The target is the AbiEi antitoxin of a Streptomyces type IV toxin-antitoxin system.

Target sequence: MNVNELLADLQAQHDEATARAGELHDQIEHLTSALAKTEGRLADLATTRKVIAEVALAGTESEPPELTTAYQVIVNAFNTHPDQAFRVRELHELLGMPTDDPAMNVTRSRLGRLTRQGFLTQPGRGLYQKRA

Starting minibinder: HSRRYRIAERLLAYFTWKLAMYKAMLAGMDPDSPDGRKVKRAIRELEISIRVLKELRVELARREAAGELP

Co-folded model of the target and the binder:
């Protein structure tokens, strides 16, 4: 009885099963990575839907102001002097704007928006400071 | 562009503005305070939402060019 041929057959079946297991392992790894990416995208979509819903409920700033040099100048002044309170006129002069009432009202509106957004506090009439 | 595309553009402009303001706000805060952590979370959520809306805007433009949008 030649058991060597039977042992060779068993070795061939073992090698084939090993190769199939390796293929399946690679497929599982690929599918696991694809699943993780899809789950990340679902979380991102859920976050985006939540943030949009919050804006819709607020109903206030549907047309935001352009990010302008004026907002950047104001924010920079408060970041540079975090303990200093500024008067409306001081910030207006920093912007180099005309001193007429319409131009001053634009500066008041910008400071009011920054206060509503939580960046500033108003410790007194016409006086603004960075929120601690 | 389509109505949905224009709505996505308006939201992108608004979220980009809010992101800049929250980043400015955070720059003067203790980032590990309770308020600092809330602002960090809002910043991350806006960054995610901006990315998603940019991708959606690209897809809406593609569909419009292909005649798939009203």
């Amino acid at each position: 009885m030649n058991v060597n041929e039977l042992l060779a057959d068993l070795q061939a079946q073992h090698d084939e099963a090993t190769a199939r297991a390796g293929e399946l392992h690679d497929q599982i790894e690929h599918l696991t990575s694809a699943l993780a990416k899809t789950e990340g995208r679902l979380a991102d979509l859920a976050t985006t839907r939540k943030v949009i819903a919050e804006v819709a409920l607020a109903g206030t700033e549907s047309e935001p102001p352009e990010l302008t040099t004026a907002y950047q100048v104001i924010v920079n002044a408060f970041n540079t002097h975090p303990d200093q309170a500024f008067r409306v006129r001081e910030l207006h002069e920093l912007l180099g704007m005309p001193t007429d009432d319409p131009a001053m009202n634009v500066t008041r509106s910008r400071l009011g928006r920054l206060t509503r957004q939580g960046f500033l506090t108003q410790p007194g009439r016409g006086l603004y400071q960075k929120r601690a | 562009h389509s109505r949905r595309y224009r709505i996505a553009e308006r939201l992108l402009a608004y979220f980009t503005w809010k992101l800049a303001m929250y980043k400015a706000m955070l720059a003067g805060m203790d980032p590990d305070s309770p308020d600092g952590r809330k602002v960090k979370r809002a910043i991350r959520e806006l960054e995610i939402s901006i990315r998603v809306l940019k991708e959606l805007r690209v897809e809406l433009a593609r569909r419009e060019a292909a005649g798939e949008l009203p």

All structures and binding changes described here are computed predictions, not measurements.

## Trial 1: R10Y+A13S+F15K+L46E

Binder Arg10 forms a salt bridge with target Glu63, Ala13 rests on target Pro64, Phe15 covers target Val51, Ile52 and Val55, and Leu46 grazes that same Val51. If these substitutions are applied, predicted binding drops sharply, so the starting design remains the incumbent. No reliable pose emerges. Placing charges against a hydrophobic patch is a plausible cause.

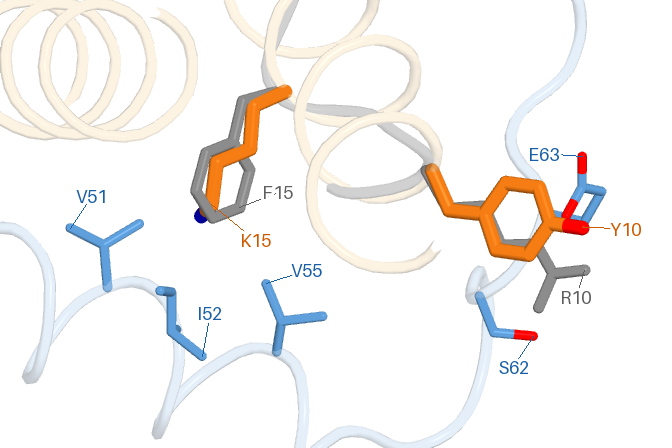
R10Y and F15K on the earlier pose, with old side chains gray, new ones orange, and target Val51, Ile52, Val55 and Glu63 blue. In every panel, a dashed line is a polar contact in that particular model; the description keeps to bonds found in a majority of the models.

## Trial 2: F15Y+K18G+A27L+L46F

Binder Phe15 sits on the hydrophobic patch, while Lys18, Ala27 and Leu46 brush target Gln117, Asn79 and Val51, respectively. Checked in silico, the set looks like a major downgrade. The binder cannot be placed with confidence. Glycine may destabilize its first helix, or the larger side chains may crowd the patch.

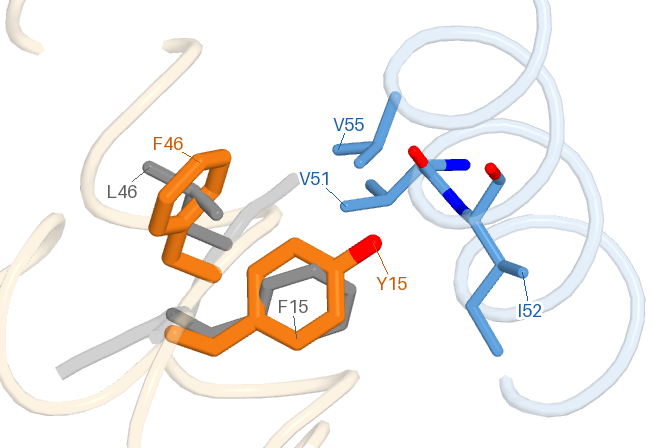
F15Y and L46F beside target Val51, Ile52 and Val55.

## Trial 3: Y14W+F15W+W17F+A24Q

Binder Tyr14 meets target Val55 and Glu61, Phe15 covers the patch, and Ala24 touches target Val75. Binder Trp17 spans target Pro65, Leu67, Tyr71, Arg113 and Gln117. The modelled complex is likely looser than with the incumbent.

Trp14 now lies on target Tyr71, Trp15 loses target Val55, and Phe17 settles against target Tyr71, Gln72 and Val75. A hydrogen bond from Gln24 to target Asn79 apparently cannot make up for the rearranged aromatic packing.

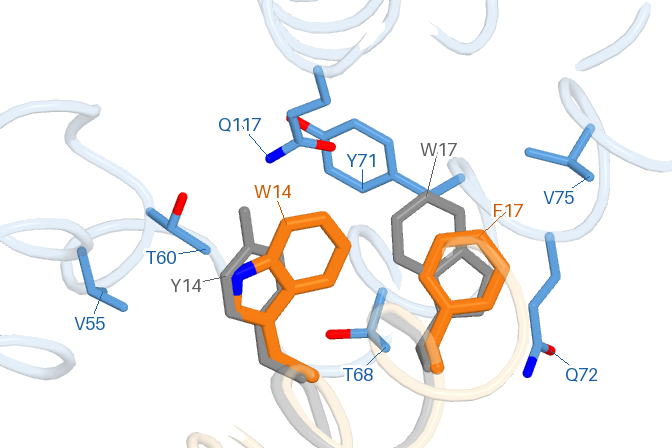
W17F and Y14W, with the old binder laid onto the new pose, near target Val55, Tyr71, Gln72 and Val75.

## Trial 4: Y22R+A27L

Binder Tyr22 and Ala27 only skim target Gln117 and Asn79, respectively. For predicted binding, the pair is inconsequential, and it is not kept. Arg22 hydrogen-bonds to the side chain and backbone of target Gln117, while Leu27 finds no lasting partner. The new bonds may only repay the cost of displacing water.

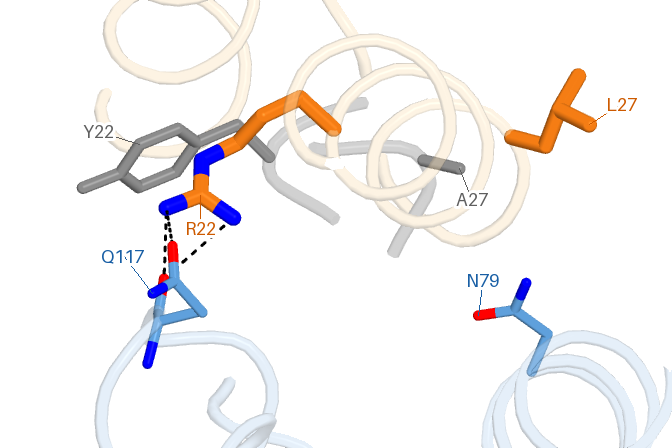
Y22R and A27L with target Asn79 and Gln117.

## Trial 5: M25Q+I48M

Binder Met25 lies against target Phe119, and Ile48, on the second helix, against target Asp44 and Thr47. In this variant, the binder's predicted hold is far weaker. With no dependable pose, the cause is uncertain, but flexible methionine may fit the target helix less well than branched isoleucine.

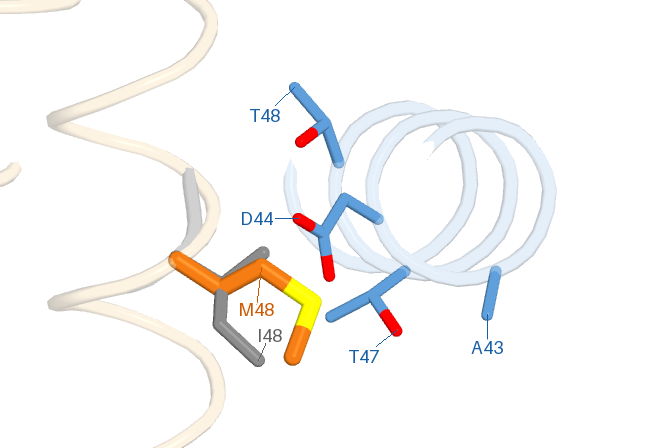
I48M on the earlier pose, near target Asp44, Thr47 and Thr48.

## Trial 6: E45Q+I48H

Binder Glu45 forms a salt bridge with target Lys50 and, like Ile48, touches target Thr47. If both are replaced, binding is expected to fall steeply. No clear binding mode is found, perhaps because the second helix gives up a charge pair and a nonpolar contact together.

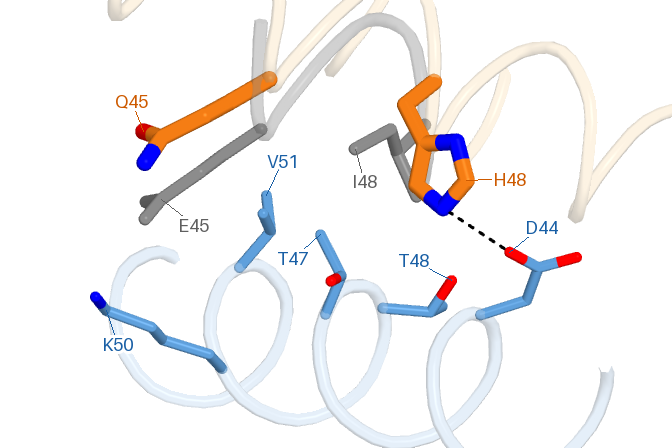
I48H and E45Q beside target Asp44, Thr47 and Lys50.

## Trial 7: A13R+K18R+K38E+V39A

Binder Ala13 touches target Pro64 and Lys18 grazes target Gln117, while Lys38 and Val39 have no stable contact. Checked in silico, this looks like a large upgrade, and it becomes the incumbent.

Arg13 keeps the proline contact and adds a salt bridge to target Glu63. Arg18 hydrogen-bonds to target Gln117, and binder Trp17 gains target Leu114. Arginine's reach and hydrogen-bonding capacity plausibly help, though no substitution is tested alone.

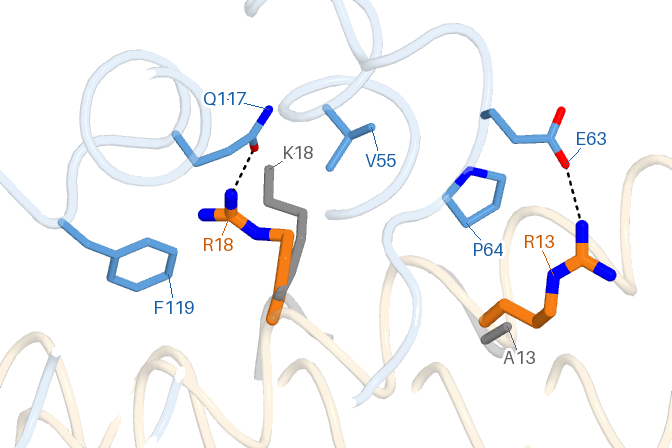
A13R and K18R with target Glu63, Pro64, Gln117 and Phe119.

## Trial 8: L12I+M25A

Binder Leu12 makes no steady contact, and Met25 now leans on target Val75 and Lys130. The modelled complex is likely tighter than with the incumbent, so both substitutions are carried forward.

Ile12 stays off the target and Ala25 only skims it. Binder Arg18 gains target Phe119 and Met21 gains target Gln72, although Trp17 loses target Leu67. A smaller residue at position 25 may let the helix settle more snugly.

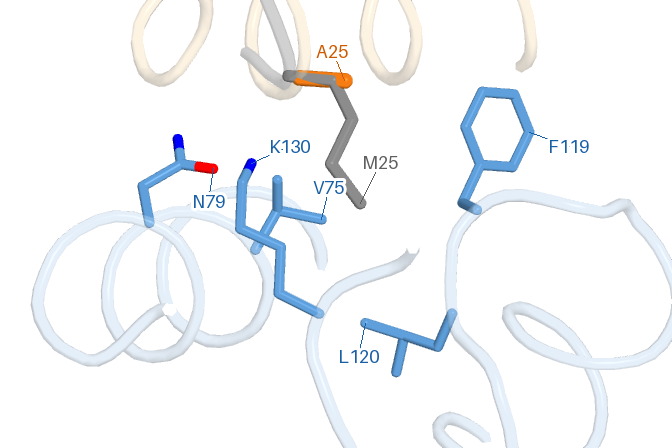
M25A near target Val75, Asn79, Phe119 and Lys130.

## Trial 9: R13V+G28M

In the new incumbent, Arg13 rests on target Pro64, without its earlier salt bridge, and Gly28 brushes target Asn79 and Lys130. For predicted binding, the pair is very harmful. Neither new residue holds a contact, and the pose shifts, separating binder Tyr14 from target Gln117 and binder Trp17 from target Pro65. Valine may lack the reach, or methionine the room.

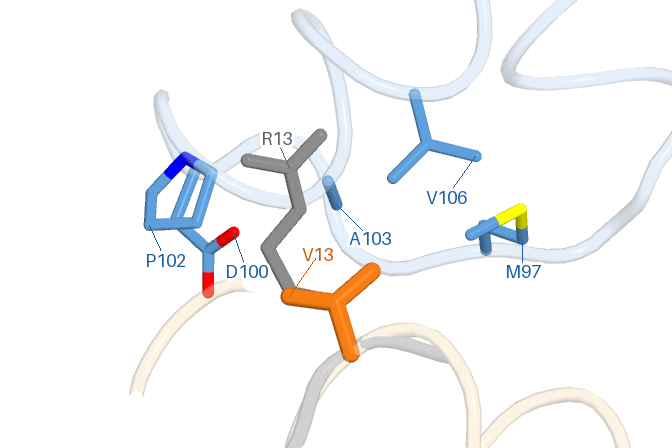
R13V, with the old binder laid onto the new pose, near target Met97, Asp100 and Pro102.

## Trial 10: Y14L+M21T+E45D+I48Y

Binder Tyr14 touches target Val55 and Pro65 and hydrogen-bonds to target Gln117. Met21 nestles among target Tyr71, Gln72, Leu114 and Phe119, while Glu45 and Ile48 both meet target Thr47. In this variant, the computed hold is much weaker. No trustworthy pose results. Leucine cannot make tyrosine's hydrogen bond, and threonine probably underfills methionine's site.

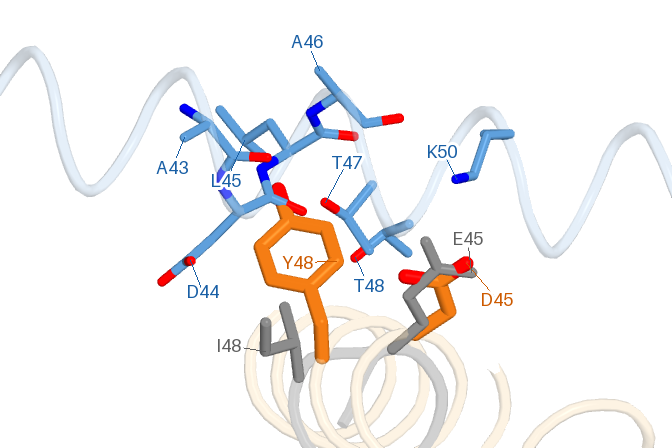
E45D and I48Y on the earlier pose, near target Asp44, Thr47 and Lys50.

## Trial 11: R13I+F15W+M21F+I48Q

Binder Arg13, Phe15, Met21 and Ile48 lie against target residues including Pro64, Ile52, Leu114 and Thr47, respectively. If all four are replaced, predicted binding plunges. The pose is unresolved, but bulkier side chains at 15 and 21 could overfill their sites.

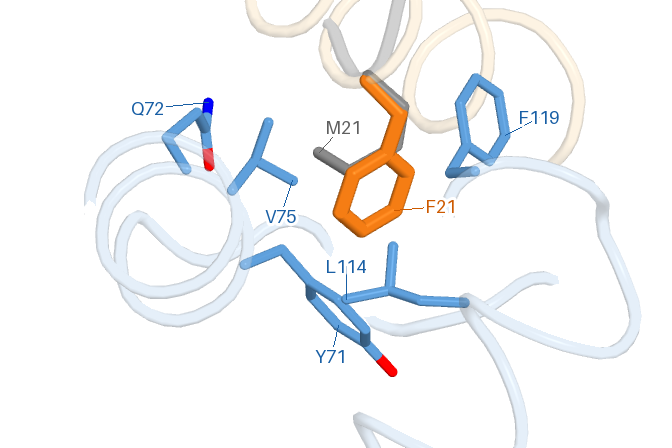
M21F on the earlier pose, among target Tyr71, Gln72, Leu114 and Phe119.

## Trial 12: D35S+R41E+E47T+L69I

Binder Asp35 grazes target Ala132, and binder Arg41 sits near the similarly charged target Lys50. Binder Glu47 and Leu69 have no regular partners. Checked in silico, the set looks like a wash and is dropped.

Ser35 hydrogen-bonds to the backbone of target Ala132 and the repulsion disappears, but binder Glu55 loses its salt bridge to target Arg41. These effects may cancel.

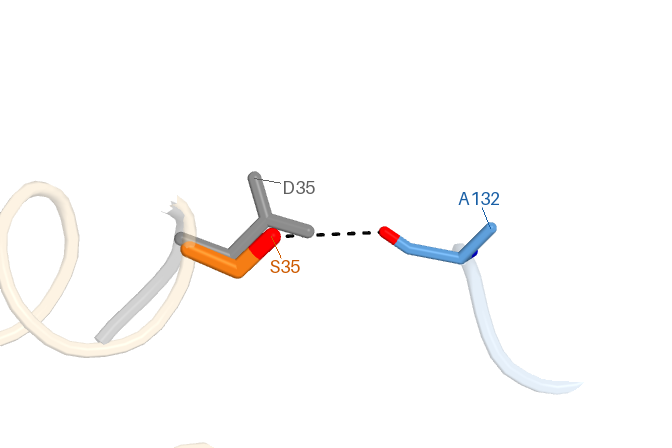
D35S beside target Ala132.

## Trial 13: R13K+R18S+L46S+R51K

Binder Arg13 touches target Pro64, Arg18 engages target Gln117 and Phe119, Leu46 skims target Val51, and Arg51 pairs with target Asp44. The modelled complex is likely far looser than with the incumbent.

Lys51 preserves the salt bridge, but Lys13 and Ser46 hold no contacts, and Ser18 bonds to target Asn79 in a shifted pose. Binder Tyr14 also loses packing, suggesting that the first helix has slipped.

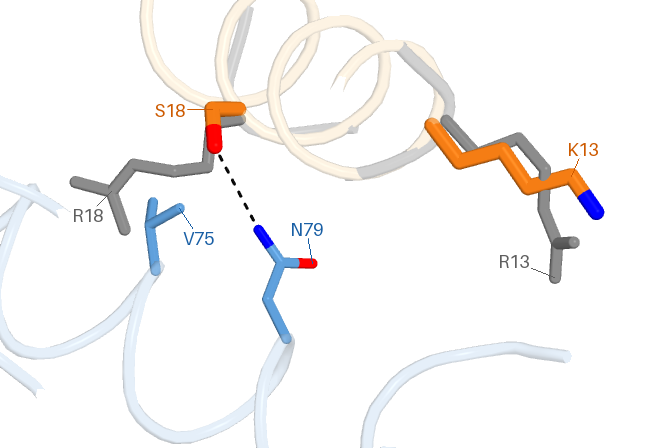
R18S and R13K, with the old binder laid onto the new pose, and target Val75 and Asn79.

## Trial 14: Y14I+R18Y+E45F+V52Y

Binder Tyr14 and Arg18 both hydrogen-bond to target Gln117, Glu45 pairs with target Lys50, and Val52 sits against target Asp44 and Thr48. For predicted binding, the combination is severely harmful. No convincing placement is found. Lost polar contacts and oversized rings on the second helix are both possible causes.

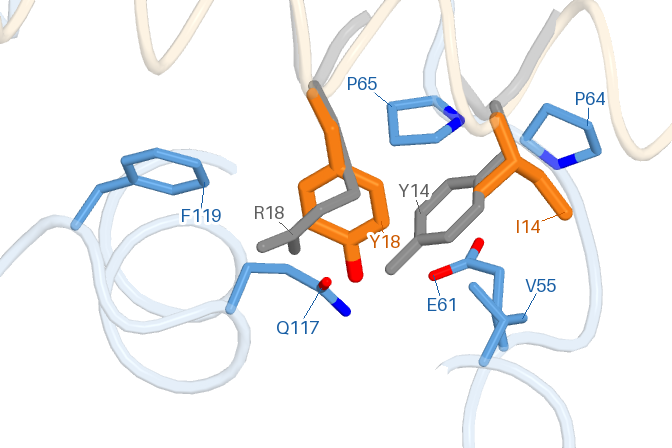
Y14I and R18Y on the earlier pose, near target Val55, Pro65, Gln117 and Phe119.

## Trial 15: R18L+D35S

Binder Arg18 bonds to target Gln117 and lies on target Phe119, while Asp35 just reaches target Ala132. In this variant, the predicted hold is essentially unchanged, and the incumbent stays. Leu18 keeps the phenylalanine contact without the hydrogen bond, and Ser35 remains marginal. Nonpolar packing therefore seems sufficient at position 18.

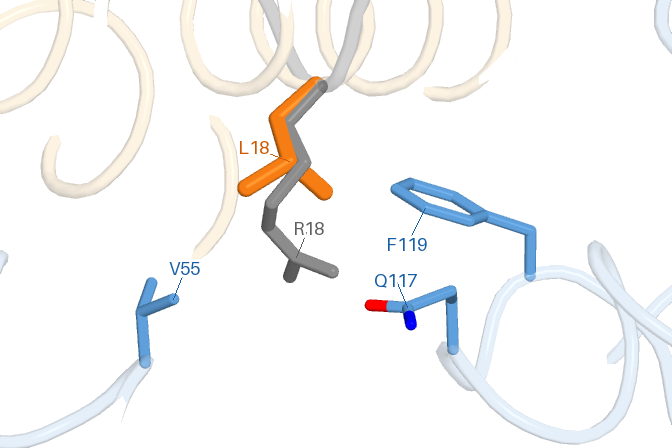
R18L with target Val55, Gln117 and Phe119.

## Trial 16: Y22H+D35S

Binder Tyr22 now rests on target Phe119, and Asp35 brushes target Ala132. If this pair is applied, computed binding falls heavily. Neither new residue keeps a contact, and binder Arg18 also loses target Phe119.

D35S appears in two neutral variants, making Y22H the likelier cause. Histidine may be too short for a site that tyrosine reaches, as does arginine on the starting design.

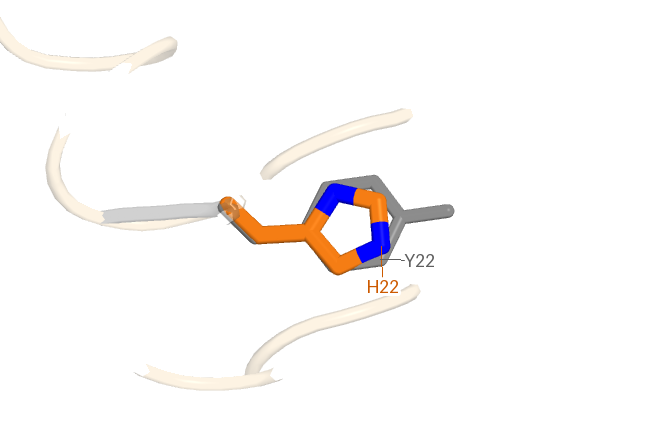
Y22H, with the old binder laid onto the new pose and no target residue close enough to draw.

## Trial 17: M21L+Y22S

Binder Met21 fills the space among target Tyr71, Gln72, Leu114 and Phe119, the last of which binder Tyr22 also touches. Checked in silico, this looks like a steep downgrade. Leu21 makes only glancing contacts, Ser22 holds none, and binder Trp17 loses target Leu114. The shorter side chains probably leave this hydrophobic surface poorly covered.

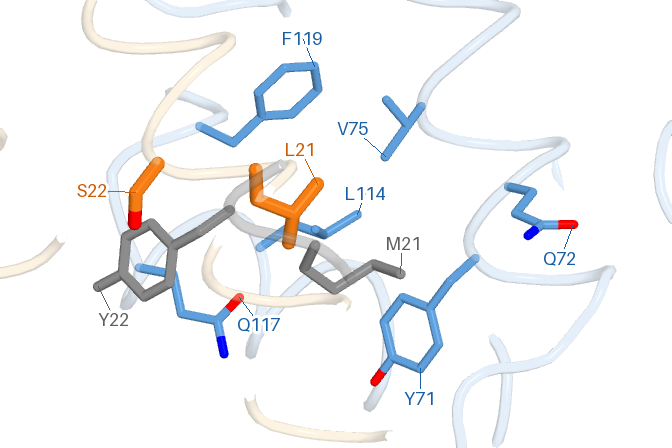
M21L and Y22S near target Tyr71, Gln72, Leu114 and Phe119.

## What the predictions favor

The best design comes from trial 8 and carries L12I+A13R+K18R+M25A+K38E+V39A. It is predicted to bind far better than the start.

Final sequence: HSRRYRIAERLIRYFTWRLAMYKAALAGMDPDSPDGREAKRAIRELEISIRVLKELRVELARREAAGELP

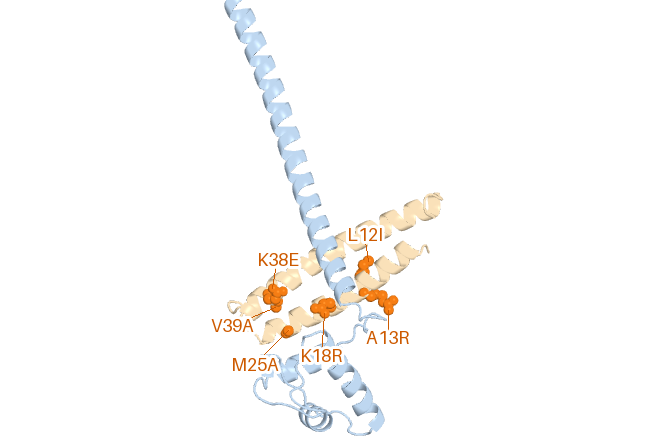
The final complex, with the target pale blue, the binder pale orange, and side chains that differ from the start as orange spheres.

Because substitutions always come in groups, preferences at single positions are inferred. On the binder's first helix, the predictions favor an aromatic and nonpolar core: Tyr14 bonding to target Gln117, Phe15 on target Val51, Ile52 and Val55, and Trp17 and Met21 against target Tyr71, Leu114 and Phe119. Around this core they favor arginine at 13, arginine or leucine at 18, a long side chain such as tyrosine at 22, and a small alanine at 25.

On the second helix, they favor branched, nonpolar Ile48 and Val52 along target Asp44, Thr47 and Thr48, flanked by salt bridges from Glu45 to target Lys50 and from Arg51 to target Asp44. Binder positions 35, 41, 47 and 69 look tolerant.

The predictions argue against adding charge or bulk at binder position 15, shortening 13 or 22, and replacing Tyr14, Met21, Glu45 or Ile48, even with a chemically similar residue.